# Shaping a minibinder against acetyl-CoA carboxylase

A tyrosine on a loop marks this site on Lacticaseibacillus acetyl-CoA carboxylase, an enzyme of fatty acid synthesis. Strands and a helical stretch supply most of the remaining surface offered to a 73-residue minibinder.

Target sequence: MSKDGDIINARIDQLFLRRSHTRYWITLVDDRYNHSYNFFFNIIPQKQRHRSIPLHSLPSGDLARLEATLTAIRHHTQLSIEIRGFQGLRWPSDGNLIQKRRRADEA

Starting binder: SKAMYALLDKLNAMIDDSFLKEMKAYFEREDGLTGKSKEENTKLVKATISLAVYNYFEELEAAAAGGGESEEQ

Folding the sequences together gives this model.
Amino acid sequence: MSKDGDIINARIDQLFLRRSHTRYWITLVDDRYNHSYNFFFNIIPQKQRHRSIPLHSLPSGDLARLEATLTAIRHHTQLSIEIRGFQGLRWPSDGNLIQKRRRADEA
Amino acid sequence: SKAMYALLDKLNAMIDDSFLKEMKAYFEREDGLTGKSKEENTKLVKATISLAVYNYFEELEAAAAGGGESEEQ
């Protein structure tokens, strides 16, 4: 079990209060400005604004570490994970696209 | 994009010790975080700023796509 996954999963447990009429999901962003992979916990209570709370960041370039972290999160929670900013990038482990849909680069 | 990075440069230049203190207090009060180093708090604040700017530019792109993306006929 990865240290990064442990940090994120502990933060998820603190934040996921399962309030009624509230949407929850996780976002992973490839932040090329800061050279980091950033994880956020999203909360939209009914009739309130969307809040994104930072969970953890990994240094860019280490996709094996990122993949292990995602695996640990997916084993821990059923929350959806939205992946953003990974257009065209593939997992070294199996060559599959990291982000399956491209918003701005439909070719 | 060049415009997005220019905005990020401006917003990141606003990060000082006072700003970090307020953001750290906000996050610790809201989600019960244990104390983190100044370096770690800075990374989380920068990540949050980047997300907000990325969302803003995605909204601009969505508005433009609905209004005038038919350049390549």

At the start, the binder's first helix meets that tyrosine, target Tyr33. Its second helix lies against target Leu15, Ile53 and Pro54, and its third crosses the strands toward target Arg84.

Every structure and every change in binding here comes from computation, not measurement. Each design applies edits to the reference, the best binder so far, beginning with the starting sequence.

## 1. L8W/S50K

Problem: Is L8W/S50K an upgrade over the reference for binding?

Solution: No, it is predicted to be a large downgrade. In the reference, binder Leu8 rests against target Tyr33, and binder Ser50 hydrogen-bonds to target Asp31 and Asn34. Larger side chains may crowd both spots, but no reliable pose emerges to confirm this.

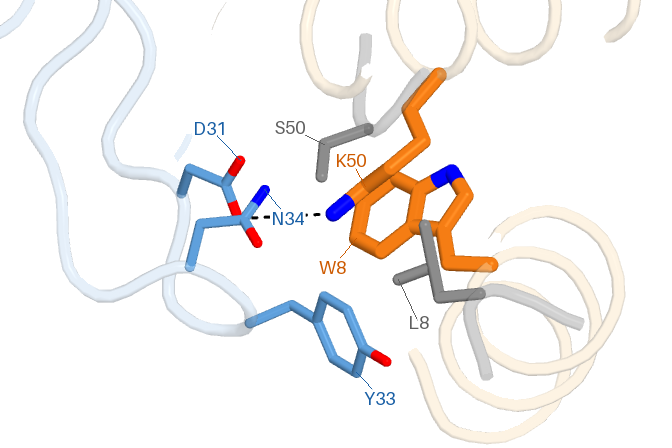
L8W/S50K, with old side chains in gray, new ones in orange, and target Asp31, Tyr33 and Asn34 in blue. Dashes in these pictures mark polar contacts in a single prediction; some don't hold up in repeat predictions, and the text doesn't count them.

## 2. Y5E/L8R

Problem: Would Y5E/L8R hurt the binder's grip?

Solution: Yes, predicted binding weakens sharply, leaving the pose uncertain. Binder Tyr5 and Leu8 both touch target Tyr33 in the reference, and charged replacements probably make poorer partners for its ring.

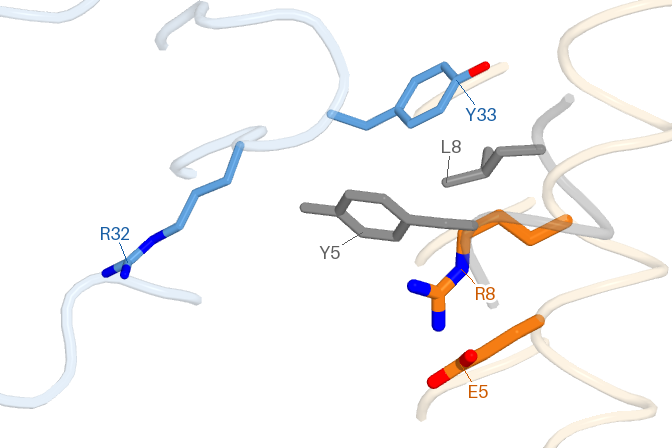
Y5E/L8R laid onto the reference pose, beside target Arg32 and Tyr33.

## 3. K46M/N55T

Problem: Suppose K46M/N55T is introduced. What happens to binding?

Solution: It probably weakens greatly. On the reference's third helix, Lys46 makes a backbone hydrogen bond with target Asn34, and Asn55 hydrogen-bonds to target Arg84. Threonine may fall short of that arginine, but the design has no dependable pose, and either edit could be responsible.

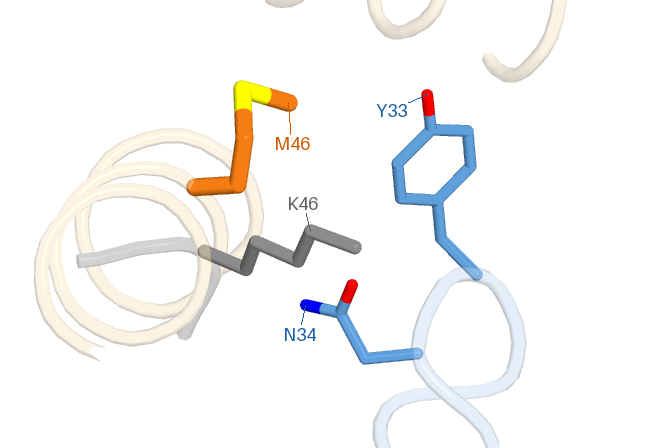
K46M near target Tyr33 and Asn34.

## 4. L8V

Problem: Does L8V belong under stronger binder, weaker binder or no change?

Solution: A much weaker binder, by prediction, with no trustworthy placement on the target. Valine remains hydrophobic but is shorter than leucine and less suited to a helix, so it may fail to support target Tyr33.

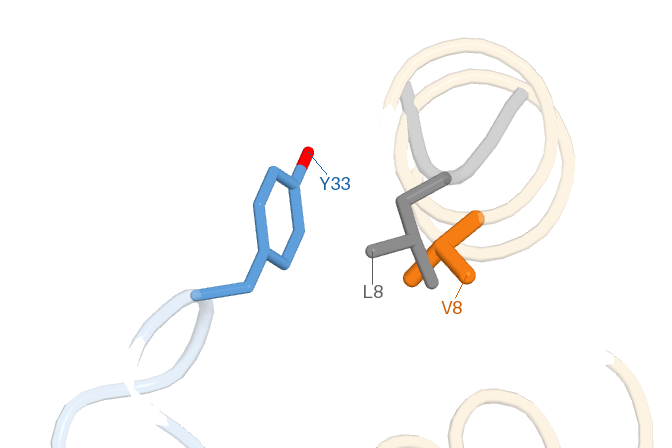
L8V beside target Tyr33.

## 5. D9W

Problem: Would D9W compromise the binder's hold?

Solution: Yes, the modelled hold loosens. Binder Asp9 makes both backbone and side-chain hydrogen bonds with target Tyr33, and tryptophan keeps only the backbone bond. Binder Glu58 also loses its salt bridge to target Arg103.

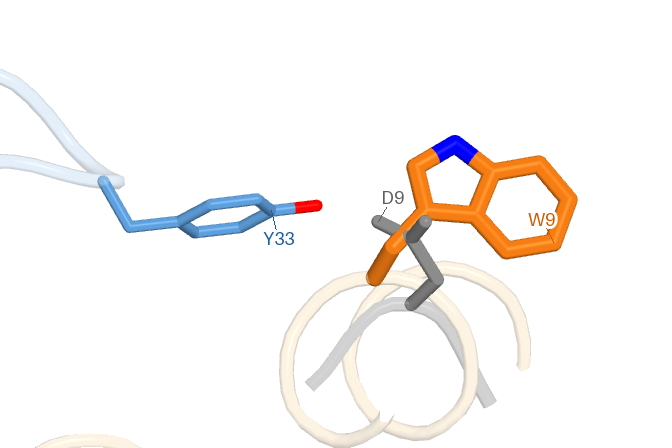
D9W beside target Tyr33.

## 6. Y54S/E61T

Problem: Does binding get worse or better with Y54S/E61T?

Solution: Much worse, the prediction says, and the pose is unresolved. In the reference, binder Tyr54 lies against target Val29 and Asp31 and hydrogen-bonds to the latter, while binder Glu61 only grazes target Ala104. Losing the ring seems the likelier cause, though the edits are not separated.

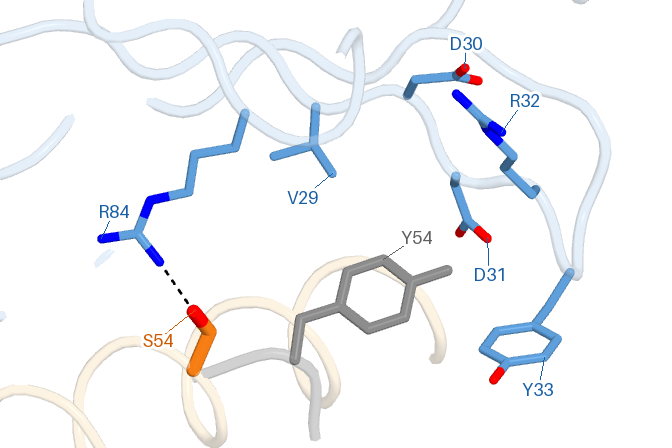
Y54S among target Val29, Asp31 and Arg84.

## 7. K46T/S50K

Problem: Is K46T/S50K an upgrade over the reference?

Solution: No, it is a steep predicted downgrade, without a convincing pose. Both original residues hydrogen-bond to target Asn34. S50K also appears in design 1, suggesting that lysine fits poorly even beside acidic target Asp31, although neither design isolates it.

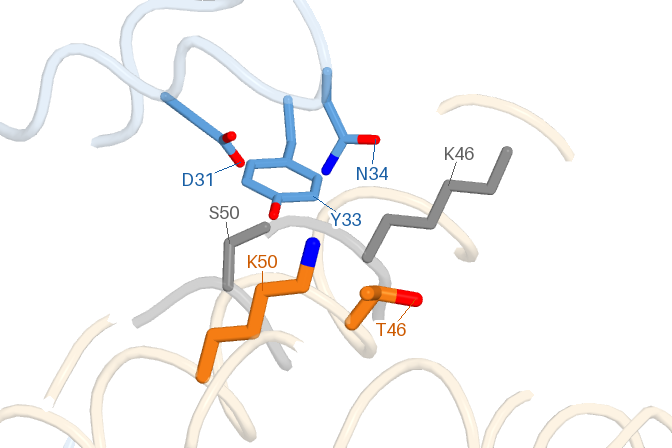
K46T/S50K near target Asp31, Tyr33 and Asn34.

## 8. L8R/E58V

Problem: Would L8R/E58V hurt the grip on the target?

Solution: Yes, computed binding falls a long way, and no clear pose emerges. Arginine replaces the leucine beside target Tyr33, while valine cannot make binder Glu58's salt bridges to target Arg84 and Arg103. Design 4 shows that an edit at position 8 alone can produce such a drop.

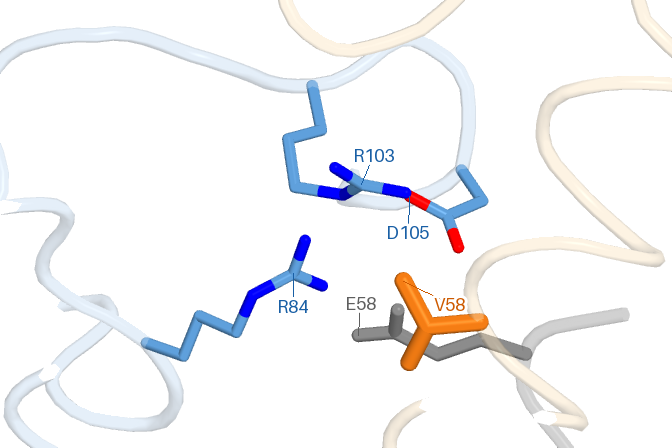
E58V near target Arg84, Arg103 and Asp105.

## 9. A47N

Problem: Suppose the binder carries A47N. What happens to its binding?

Solution: Little change is predicted, so the reference stays. On the third helix, Asn47 keeps alanine's contact with target Asn38 and adds a hydrogen bond to it. Binder Glu58 loses its bridge to target Arg103, which may offset the gain.

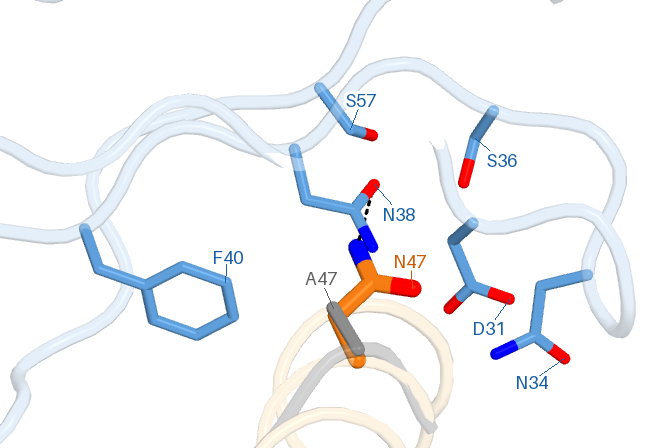
A47N near target Asn34, Asn38 and Phe40.

## 10. L8I

Problem: Which bin fits L8I: stronger, weaker or unchanged?

Solution: Weaker, as modelled. Isoleucine still meets target Tyr33, but neighbouring binder Asp9 loses its backbone hydrogen bond to that residue. Together with valine, this suggests that branching next to the backbone suits position 8 poorly.

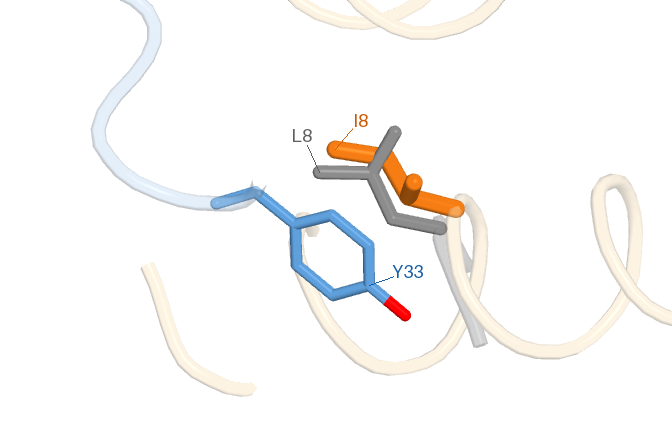
L8I beside target Tyr33.

## 11. A47L

Problem: Is A47L likely to compromise the hold?

Solution: Yes, a weaker hold is expected. Leucine touches target Asn38, Pro54, His56 and Ser57, but the binder shifts. Its Tyr5 and Leu8 leave target Tyr33, and its Asp9 loses the backbone bond there. Binder Tyr54 and Phe57 take over that ring and binder Glu58 pairs with target Arg32, apparently without making up the loss.

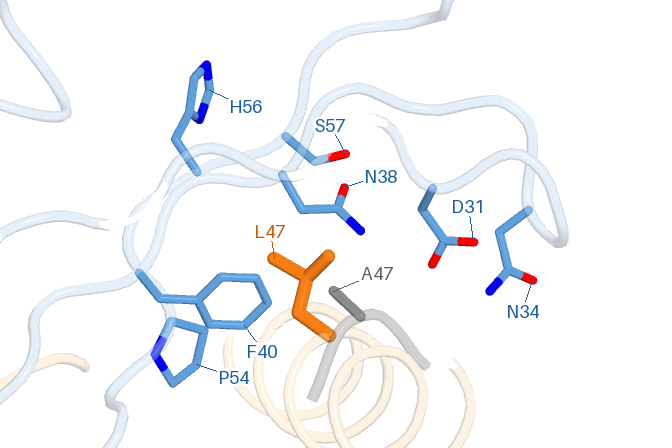
A47L among target Asn38, Pro54, His56 and Ser57.

## 12. Y54M

Problem: Can you tell whether binding gets worse or better with Y54M?

Solution: Better, according to the prediction, and this design becomes the reference. Methionine gives up tyrosine's packing and hydrogen bond with target Asp31, keeps target Val29 and reaches target Arg84. Its flexible chain may settle more easily against the arginine.

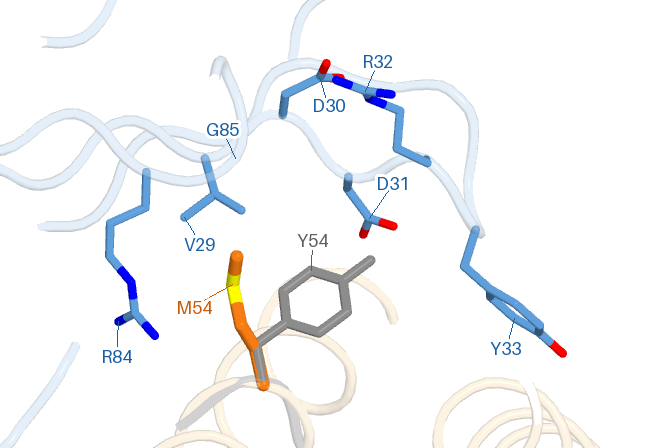
Y54M among target Val29, Asp31 and Arg84.

## 13. K43N/L51E

Problem: Is K43N/L51E an upgrade over the reference?

Solution: Yes, it is a large predicted upgrade, and both edits are carried forward. Binder Glu51 keeps leucine's contact with target Phe40 and adds a salt bridge to target Arg84, although binder Met54 leaves target Val29. Binder Asn43 just brushes target Ser57, where lysine has no steady partner. The bridge is the likelier explanation, but neither edit is tested alone.

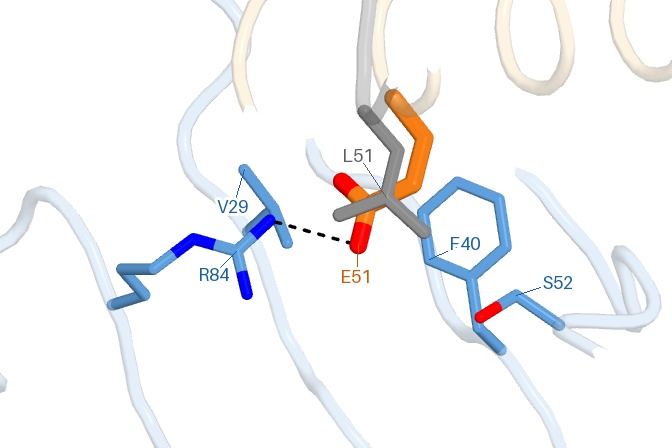
L51E near target Phe40 and Arg84.

## 14. L44I/E58L

Problem: Would L44I/E58L hurt the binder's grip?

Solution: Yes, binding is predicted to weaken. Binder Leu44 sits against target Pro54 and His56, whereas isoleucine keeps only the proline. Binder position 58 hardly meets target Arg84 before or after, so the lost histidine contact may matter more.

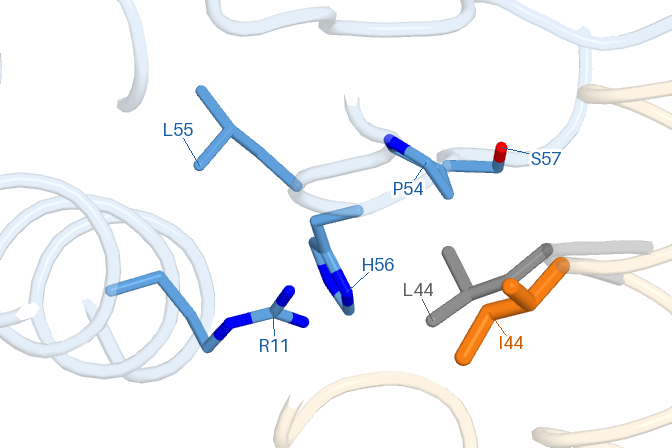
L44I near target Pro54 and His56.

## 15. K46N/E51Y

Problem: Suppose K46N/E51Y is introduced. How does binding respond?

Solution: It is expected to weaken greatly. Binder Asn46 preserves the backbone bond to target Asn34. Binder Tyr51 spreads over target Thr27, Val29, Phe40 and Ser52 but forfeits the bridge to target Arg84, suggesting that charge pairing outweighs extra packing here. Elsewhere, binder Met54 regains target Val29, binder Ser50 loses its bond to target Asn34, and binder Lys36 nears the like charge of target Arg11.

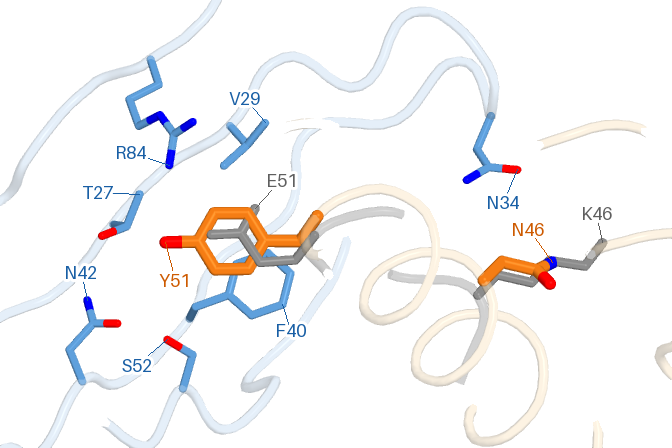
K46N/E51Y among target Asn34, Phe40, Ser52 and Arg84.

## 16. E58Y

Problem: How would you sort E58Y: stronger, weaker or no change?

Solution: Essentially no predicted change, and the edit is not kept. Binder Glu58 only skims target Arg84 in this reference, and tyrosine finds no lasting contact, so there seems little to lose or gain.

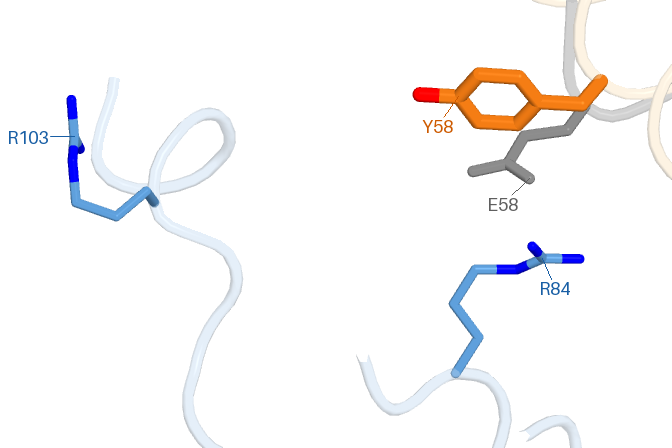
E58Y near target Arg84 and Arg103.

## 17. D31Y/M54Y

Problem: Would D31Y/M54Y compromise the hold on the target?

Solution: Unlikely; the predicted hold tightens, making this the reference. On the second helix, binder Asp31 touches target Ile53 and forms a salt bridge with target Arg51. Tyrosine keeps the first contact and trades the bridge for packing against target Leu15 and a backbone hydrogen bond with target Gln14. Binder Met54, now only grazing target Asp31 and Tyr33, reverts to a tyrosine that leans on target Arg84. Either edit, or both, may supply the gain.

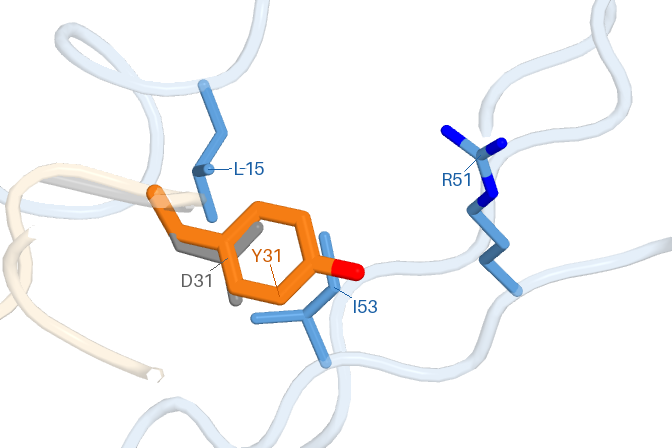
D31Y among target Leu15, Arg51 and Ile53.

## 18. Y5W/K46Q

Problem: Is Y5W/K46Q an upgrade for binding?

Solution: No, it is computed to be a sideways move, so the reference stands. Binder Trp5 keeps target Tyr33 and adds target Arg32, while binder Gln46 exchanges lysine's packing against target Asn34 for a backbone bond. Binder Leu44 gains contact with target His56, but binder Thr34 loses its backbone bond to target Arg11. These changes may cancel.

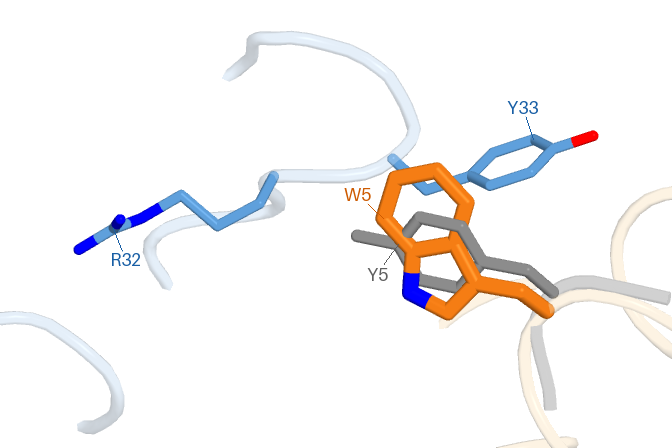
Y5W beside target Arg32 and Tyr33.

## 19. Y5I/A47M

Problem: Would Y5I/A47M hurt the binder's grip?

Solution: No, predicted binding holds about steady, and the reference is unchanged. Binder Ile5 retains little of tyrosine's contact with target Tyr33. Binder Met47 keeps alanine's partners, target Asn38 and Phe40, and adds target Phe39, Pro54 and His56. A gain at one position may hide a loss at the other.

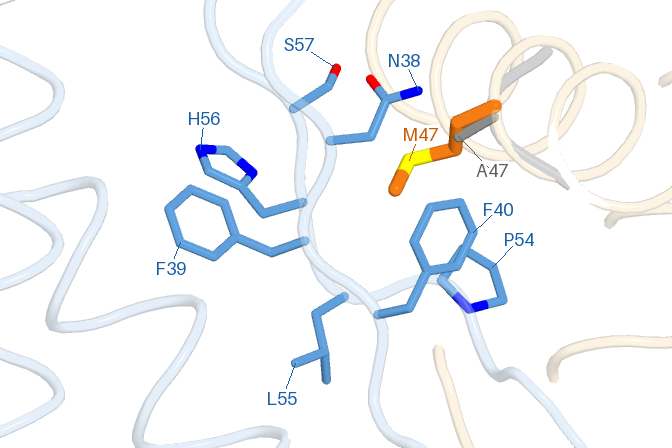
A47M among target Asn38, Phe39, Phe40, Pro54 and His56.

## What this target wants from a binder

Design 17 is the best overall, with far better predicted binding than the start. It carries D31Y/K43N/L51E, position 54 having returned to tyrosine.

Final binder: SKAMYALLDKLNAMIDDSFLKEMKAYFEREYGLTGKSKEENTNLVKATISEAVYNYFEELEAAAAGGGESEEQ

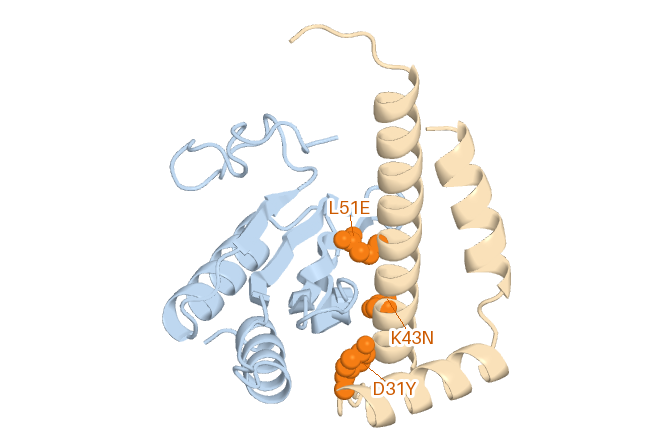
The whole final complex, with the target in pale blue, the binder in pale orange and side chains that differ from the start as orange spheres.

Around target Tyr33, the predictions favor binder Leu8 for packing and Asp9 for hydrogen bonding, supported by binder Tyr5 and Asn12. They disfavor valine or isoleucine at position 8 and tryptophan at 9.

Along the binder's third helix, they favor Glu51, whose carbon chain meets target Phe40 while its charge pairs with target Arg84. Small, polar Ser50 suits target Asp31 and Asn34, and Leu44 suits target Pro54. Binder position 54 appears to need a substantial side chain, tyrosine or methionine depending on its neighbours. Designs with binder Ile44, Lys50, Tyr51 or Ser54 fare worse, though each carries a second edit. Alanine suffices at binder position 47, where asparagine is tolerated but leucine shifts the pose, and position 58 seems to contribute little in the later designs.

Near the target's helix, the favored design places binder Tyr31 against target Leu15 and Ile53. Binder Tyr31 and Gly32 make backbone bonds with target Gln14, while binder Leu33, Thr34 and Glu40 engage target Arg11. Across the site, the predictions favor matching shape and charge while preserving the contacts around target Tyr33, and simply touching more of the target is no assurance of a gain.